Designing a minibinder against ribosomal protein uS8

The target is small ribosomal subunit protein uS8 from Candidatus Deianiraea vastatrix.

Target sequence: MSISDFVVRLKNHKSDAFSVCSVKNSNIVKASLDILIKSGFILWYKQSDNSRIIDVCINIDSDGKNPMMSAYAVTKPSKKIYKSVDQIRLMMKKIPFRLVVVSTSKGLLSGYDAIKMNIGGEILFVV

Starting binder: SKEEELEELKKELSVFEAVAEHGEVEKVNKLHEEVFGSPGPPFSKATVKRVIKAYRKKIKELE

Predicted structure:
């Protein structure tokens, strides 16, 4: 499942009782979910035994709003978007209060952590 | 099955009830990892209360 498909699935999920949103198991999806859980966008994720599916519980607020509703993929398989640390800094200035997820040689990082570690990378998606 | 779903929901609810009672202490973090397979997010009191209410409502609907 592409990053675009992953983001669309989470952002469009509607739950009035935190029904499970299912996504394909992959290393990049798991790493993305780890960043999302640390940032408070999801409450939990879990993988059934020997399953290719990960179940995700999105942290939907008291108004029933999905906190990922404005999320969008930046990178595409046909057009990957790479940014230096300075370009990430500029990007985050233009979209304040958003989580930027960056794929780097050190693994997936938030935009904030990428800047702190002084490392650029591929911009996967924004939340 | 409905019975398996209900048992799973009750197990999940117990994690959030533990967060409400004890906070984000080591044994509660371990319980989250045991039930879900990963550490939990930062929890606010408001989030925990809302999540507990949602679990209890869903459980009642299935019983």
């Amino acid at each position: 499942m592409s990053i675009s498909d992953f983001v669309v699935r989470l952002k469009n999920h509607k739950s009035d009782a935190f029904s499970v949103c299912s996504v394909k198991n992959s290393n990049i999806v798991k790493a993305s979910l780890d960043i999302l859980i640390k940032s408070g966008f999801i409450l939990w994720y879990k993988q059934s035994d020997n399953s290719r599916i990960i179940d995700v519980c999105i942290n939907i607020d008291s108004d029933g709003k999905n906190p990922m509703m404005s999320a969008y993929a930046v990178t595409k398989p046909s057009k990957k978007i790479y940014k230096s640390v300075d370009q990430i800094r500029l990007m985050m200035k233009k979209i304040p209060f958003r989580l930027v997820v960056v794929s780097t040689s050190k693994g997936l990082l938030s935009g904030y952590d990428a800047i702190k570690m002084n490392i650029g990378g591929e911009i996967l998606f924004v939340v | 099955s409905k019975e398996e779903e209900l048992e799973e929901l009750k197990k999940e609810l117990s994690v959030f009830e533990a967060v409400a009672e004890h906070g984000e202490v080591e044994k509660v973090n371990k319980l989250h990892e045991e039930v879900f397979g990963s550490p939990g997010p930062p929890f606010s009191k408001a989030t925990v209360k809302r999540v507990i209410k949602a679990y209890r409502k869903k459980i009642k609907e299935l019983e």

All structures and changes in binding described here are computed, and none has been confirmed by measurement.

1. The first mutant combines F36W in binder helix 2 with Y55F in helix 3. F36 rests against target W44, while Y55 contacts target F18 and hydrogen bonds to W44. The pair underperforms in silico, so the starting design remains the incumbent. No reliable bound structure emerges. Crowding by the larger indole or loss of the tyrosine hydroxyl could be responsible, and this mutant cannot separate the two.

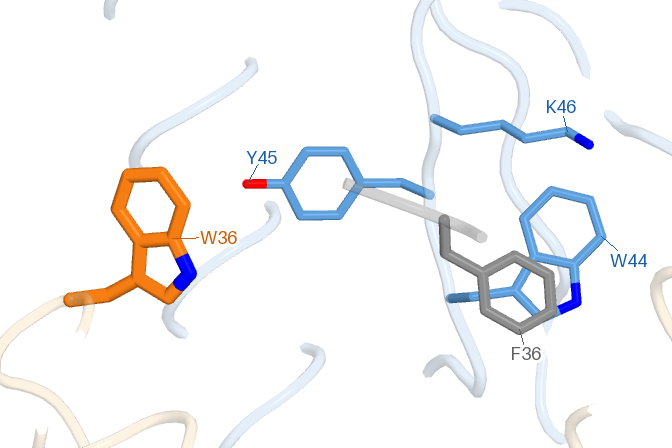
F36W overlaid on the earlier pose, with the old side chain gray, the new one orange, and target W44, Y45 and K46 blue. Each close-up shows one of several predicted models, with close polar atoms joined by dashes; the text counts only contacts that most of the models share.

2. F43L changes a binder loop residue that only grazes target L43. The calculation favors it by a wide margin, and it becomes the incumbent. The new leucine has the same marginal contact, so the contacts do not explain the gain. A smaller, aliphatic side chain may simply fit the loop better.

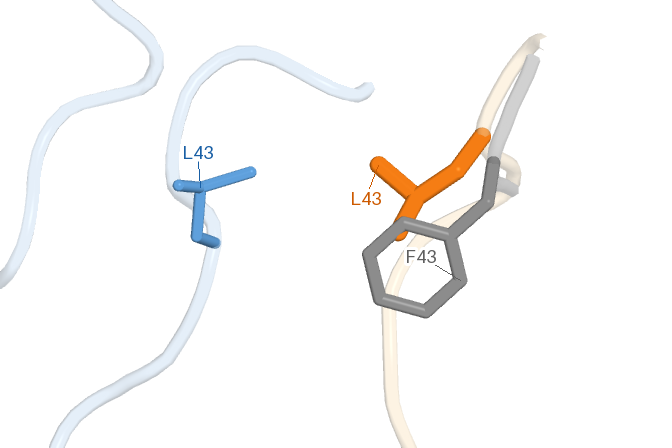
Binder change F43L beside target L43.

3. Y55F now comes alone, removing the hydroxyl from a binder residue that lies against target F18 and hydrogen bonds to target W44. It is predicted to weaken binding greatly and is dropped. The binder can no longer be placed with confidence. Since phenylalanine keeps the ring, the hydroxyl and its bond to W44 are probably what matter.

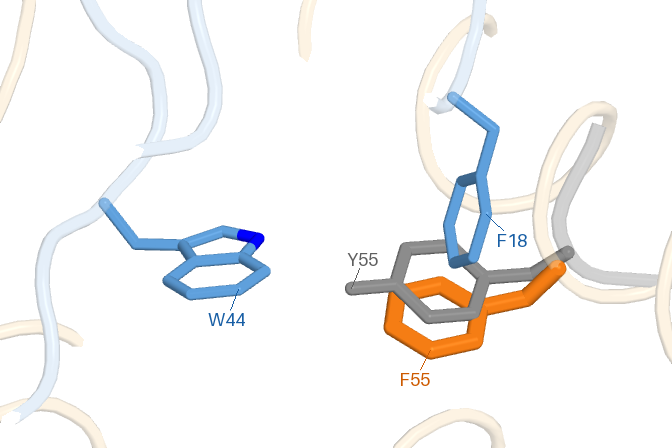
Y55F overlaid on the earlier pose, with target F18 and W44.

4. A54R replaces a helix 3 alanine that touches target F18. The mutant is disfavored by the calculation, and the incumbent stands. Arginine contacts target F18 and I60 and hydrogen bonds to the backbone of I60 and D61, while binder L43 settles against target L43. However, binder H32 loses its bond to the target L43 backbone and its contact with W44, and binder R50 loses its bond to target N59. In this background, the losses may outweigh the gains.

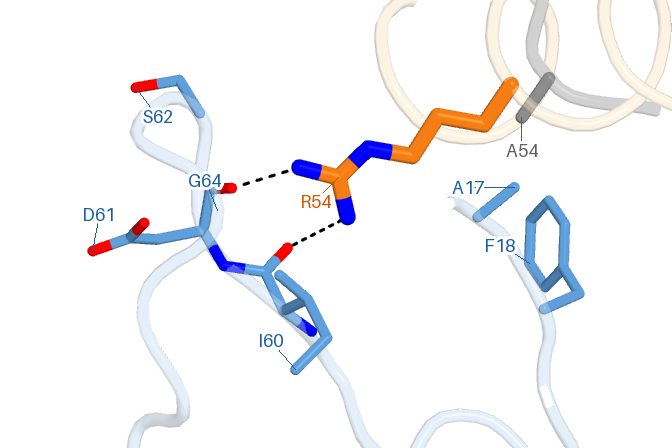
A54R with target A17, F18, I60, D61, S62 and G64.

5. H22N alters a helix 1 residue that has no consistent contact with the target. Predicted binding is about the same, and the change is not kept. Asparagine also stays clear of the interface, which probably explains why swapping these polar side chains matters so little.

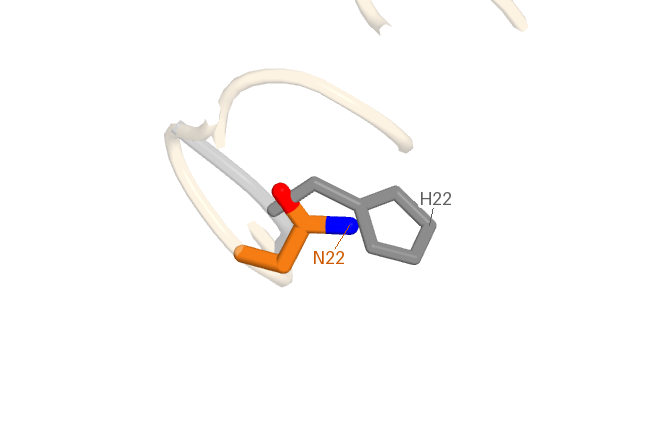
H22N, with no target residue near enough to be drawn.

6. E8F and P39K come together. Binder E8, in helix 1, forms a salt bridge with target K46, and the loop residue P39 brushes target I37. The pair is predicted to destabilize the complex severely and is discarded. There is no dependable pose to inspect. Removing an acid and adding a lysine makes the binder more positive near target K46, and replacing proline may loosen the loop, but neither change can be singled out.

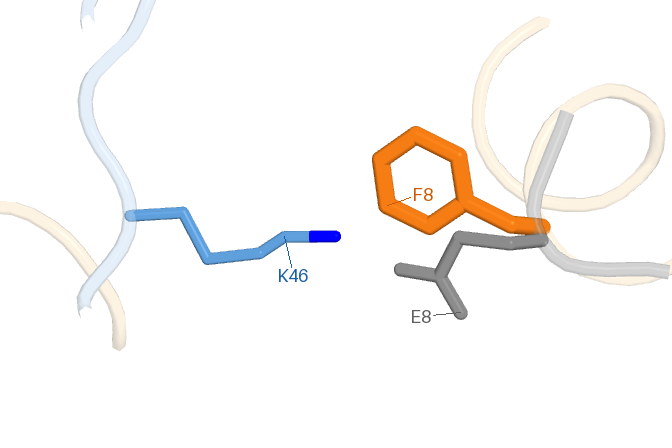
E8F overlaid on the earlier pose, beside target K46.

7. V25S is paired with A54R. Binder V25 sits in a loop without lasting target contact, and A54 touches target F18. This mutant outperforms the incumbent in silico, so both changes join F43L. R54 contacts target A17 and F18 and bonds to the I60 and D61 backbone, a natural role for a guanidinium group. The two L43 residues again pack together, while binder L9 loses target F18 and R50 loses its bond to target N59. Only V25S separates this from mutant 4, so serine makes the difference when arginine is present. It makes no steady target contact itself, suggesting an indirect effect, perhaps on the placement of helix 2.

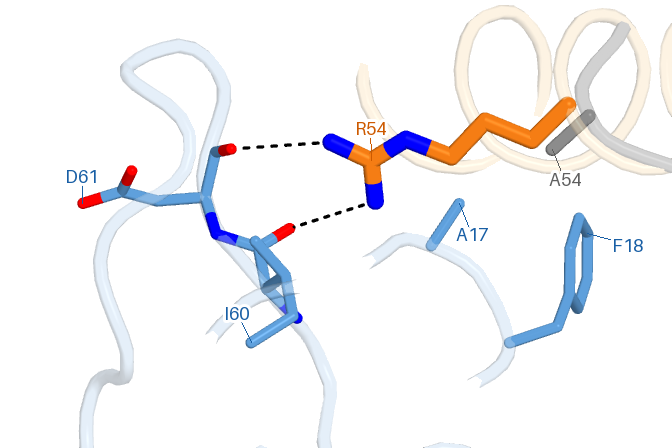
A54R with target A17, F18, I60 and D61.

8. E12R reverses the charge of a helix 1 residue that is salt-bridged to target K46. The calculation strongly disfavors it, and glutamate stays. No trustworthy binding arrangement is found. The likely reason is that an attraction to the lysine has become a repulsion, with extra bulk to accommodate near target W44.

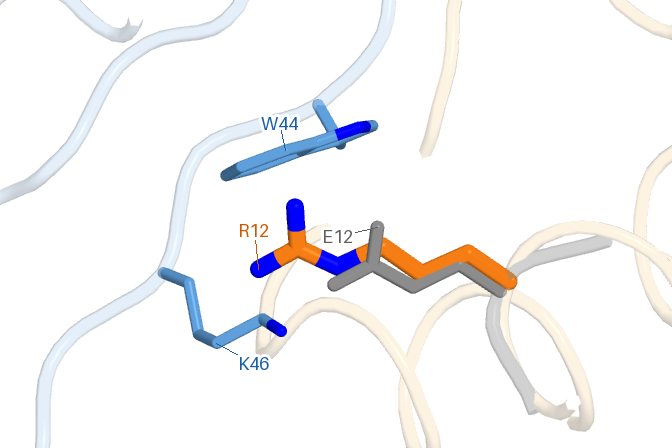
E12R overlaid on the earlier pose, with target W44 and K46.

9. P41M replaces a binder loop proline that nestles against target I37 and L43. It underperforms badly in silico and is not carried forward. Methionine keeps I37 but contacts target K38 in place of L43. Binder P42 loses its own contact with K38, and P39 gains one with target Y45. The loop seems to shift, suggesting that the compact, rigid proline suits this hydrophobic patch better than a long, flexible chain.

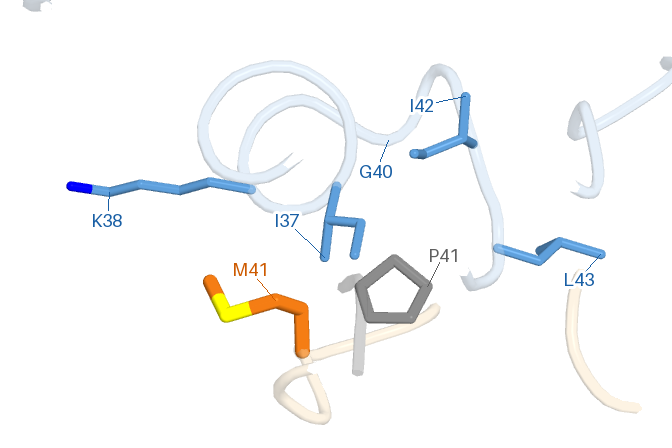
P41M with target I37, K38, G40, I42 and L43.

10. E8K reverses the charge of the binder's other salt-bridge partner for target K46. The calculation is essentially indifferent, and the incumbent keeps E8. Lysine makes no persistent target contact, so the bridge disappears at little apparent cost. Position 8 is probably peripheral enough for a side chain to turn toward solvent. Loss of this bridge is therefore unlikely to explain mutant 6 by itself, leaving the phenylalanine, P39K or their combination as suspects.

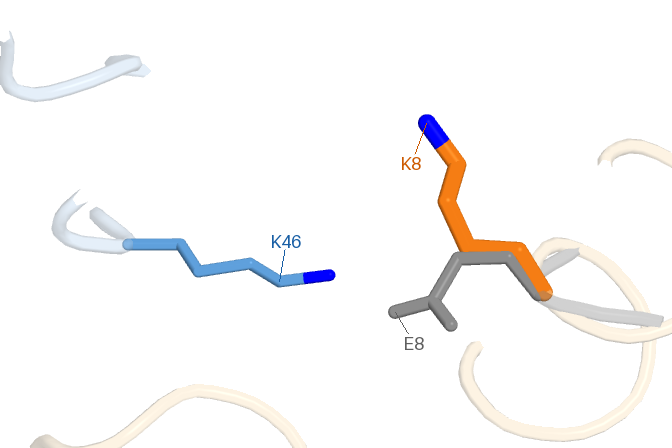
E8K beside target K46.

11. E12D shortens the binder glutamate paired with target K46 by one methylene. The change is predicted to weaken binding and is rejected. Aspartate still forms the salt bridge, so the contacts alone do not account for the result. Taken with E12R, it suggests that this position needs both negative charge and enough reach to meet the lysine comfortably.

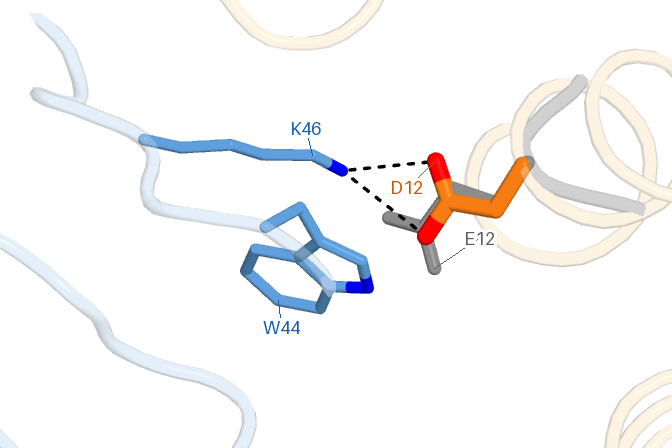
E12D with target W44 and K46.

12. F16I swaps a helix 1 aromatic that leans on target W44 for a branched aliphatic residue. A large destabilization of the complex is predicted, so F16 remains. The mutant's placement on the target is uncertain. Hydrophobicity alone appears insufficient: isoleucine lacks a flat ring to set against the indole, and its branching near the backbone may fit poorly here.

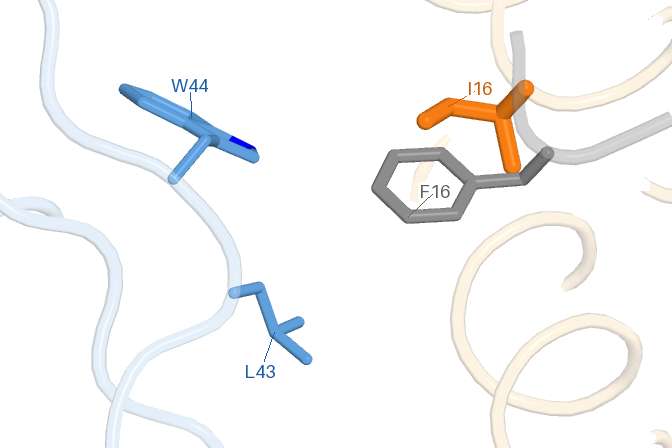
F16I overlaid on the earlier pose, with target L43 and W44.

13. R50K and R54L change two arginines in binder helix 3. R50 bonds to the target I60 backbone and lies against D61 and S62, while R54 contacts target A17 and F18 and bonds to the I60 and D61 backbone. The mutant is heavily disfavored by the calculation, and both arginines stay. Lysine retains the I60 bond and S62 contact but loses D61. Leucine retains A17 and F18 but has no side-chain donors for the backbone bonds. A poorer hold on this target loop is the likely cause, though each change's share is unknown.

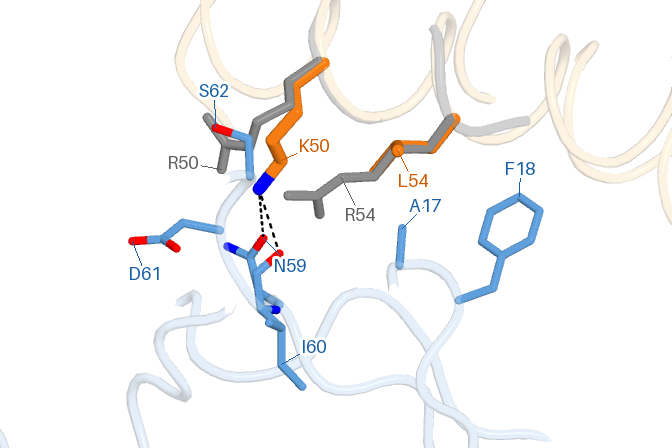
R54L and R50K with target A17, F18, N59, I60, D61 and S62.

14. F16W accompanies R50K. Binder F16 sits against target W44, and R50 engages target I60, D61 and S62. The pair is predicted to weaken binding sharply, and neither change is kept. Tryptophan contacts target L43 instead of W44, lysine has no steady partner, and binder L43 loses its packing against target L43. Because K50 does reach the target in mutant 13, the larger ring may be displacing the binder, although F16W is never tested alone.

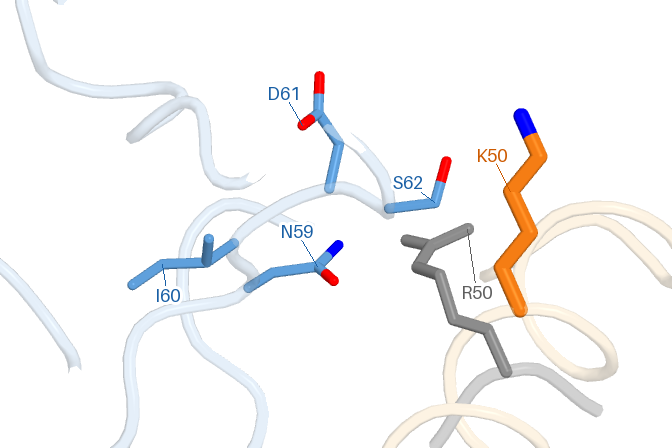
R50K with target N59, I60, D61 and S62.

15. H32W and E33L alter neighbors in binder helix 2. In the incumbent, H32 only skims target I37, L43 and W44, and E33 has no regular target contact. Together they are predicted to strengthen binding, and both are carried forward. W32 touches target L43 and W44 only lightly, and L33 still has no steady partner. Binder E12 gains contact with target W44, while the packing between the two L43 residues is lost. These contacts offer no clear explanation. The more hydrophobic pair might subtly reposition the helices, but neither change can take individual credit.

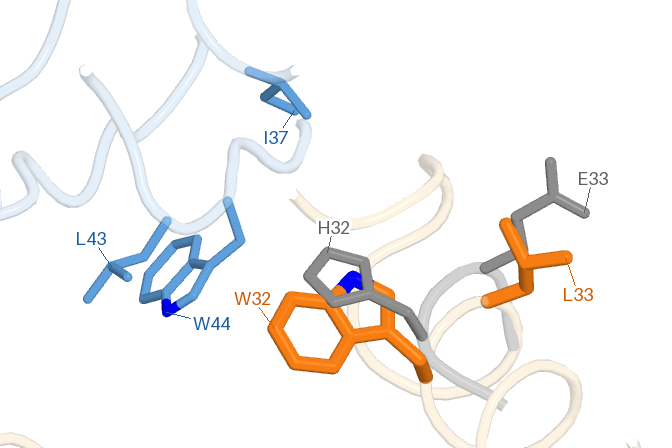
H32W and E33L with target I37, L43 and W44.

16. S25P and G40A both restrict the backbone in binder loops. S25 has no stable target contact, and G40 lies at the fringe of target I37 and L43. The mutant performs about like the incumbent in silico and is not adopted. P25 remains off the interface, A40 grazes only I37, and binder P42 gains contact with target G40. Both changes seem tolerated, although opposing effects could be cancelling.

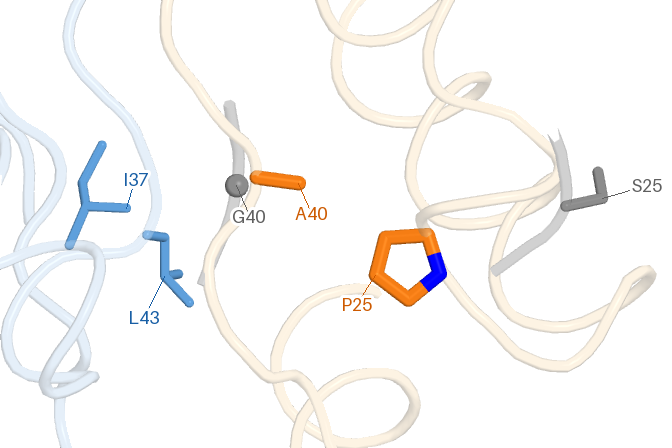
G40A and S25P with target I37 and L43.

The best design overall is mutant 15, which carries V25S, H32W, E33L, F43L and A54R. It far outperforms the starting binder in silico, and its interface is predicted with confidence.

Final binder: SKEEELEELKKELSVFEAVAEHGESEKVNKLWLEVFGSPGPPLSKATVKRVIKRYRKKIKELE

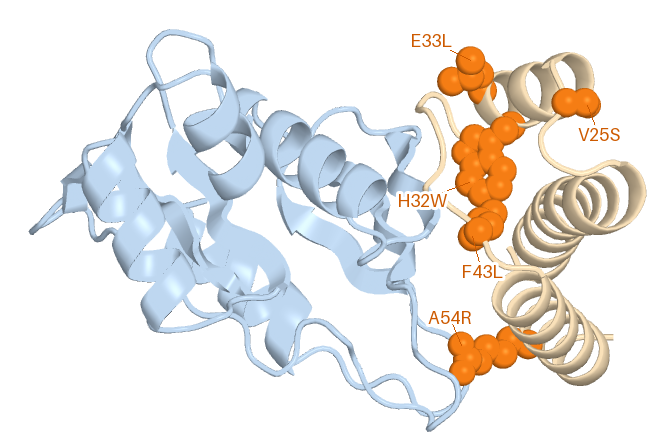
The whole final complex, with the target pale blue, the binder pale orange, and side chains that differ from the start as orange spheres.

The predictions favor a binder that surrounds target W44 with aromatics: phenylalanines at 16 and 36, and a tyrosine at 55 that hydrogen bonds to it while touching target F18. Beside this cluster, they favor glutamate at binder position 12 for target K46, whereas the salt bridge from position 8 appears dispensable. The target's I37 and L43 patch is served by compact nonpolar residues, P41 against both and V51 against L43, and binder S38 bonds to the target Y45 backbone. Arginines at 50 and 54 supply hydrogen bonds to the target backbone at I60 and D61, with R54 favored when introduced alongside V25S but not alone.

At the edge of the interface, the calculation prefers leucine to phenylalanine at binder position 43 and favors W32 and L33 as a pair, despite their slight or absent contacts. It argues against removing the Y55 hydroxyl, shortening E12 or reversing its charge, putting isoleucine at 16, or replacing P41 with methionine. Tryptophan at 16 or 36, lysine at 39 or 50, phenylalanine at 8 and leucine at 54 also deserve caution, though each is disfavored only as part of a double mutant.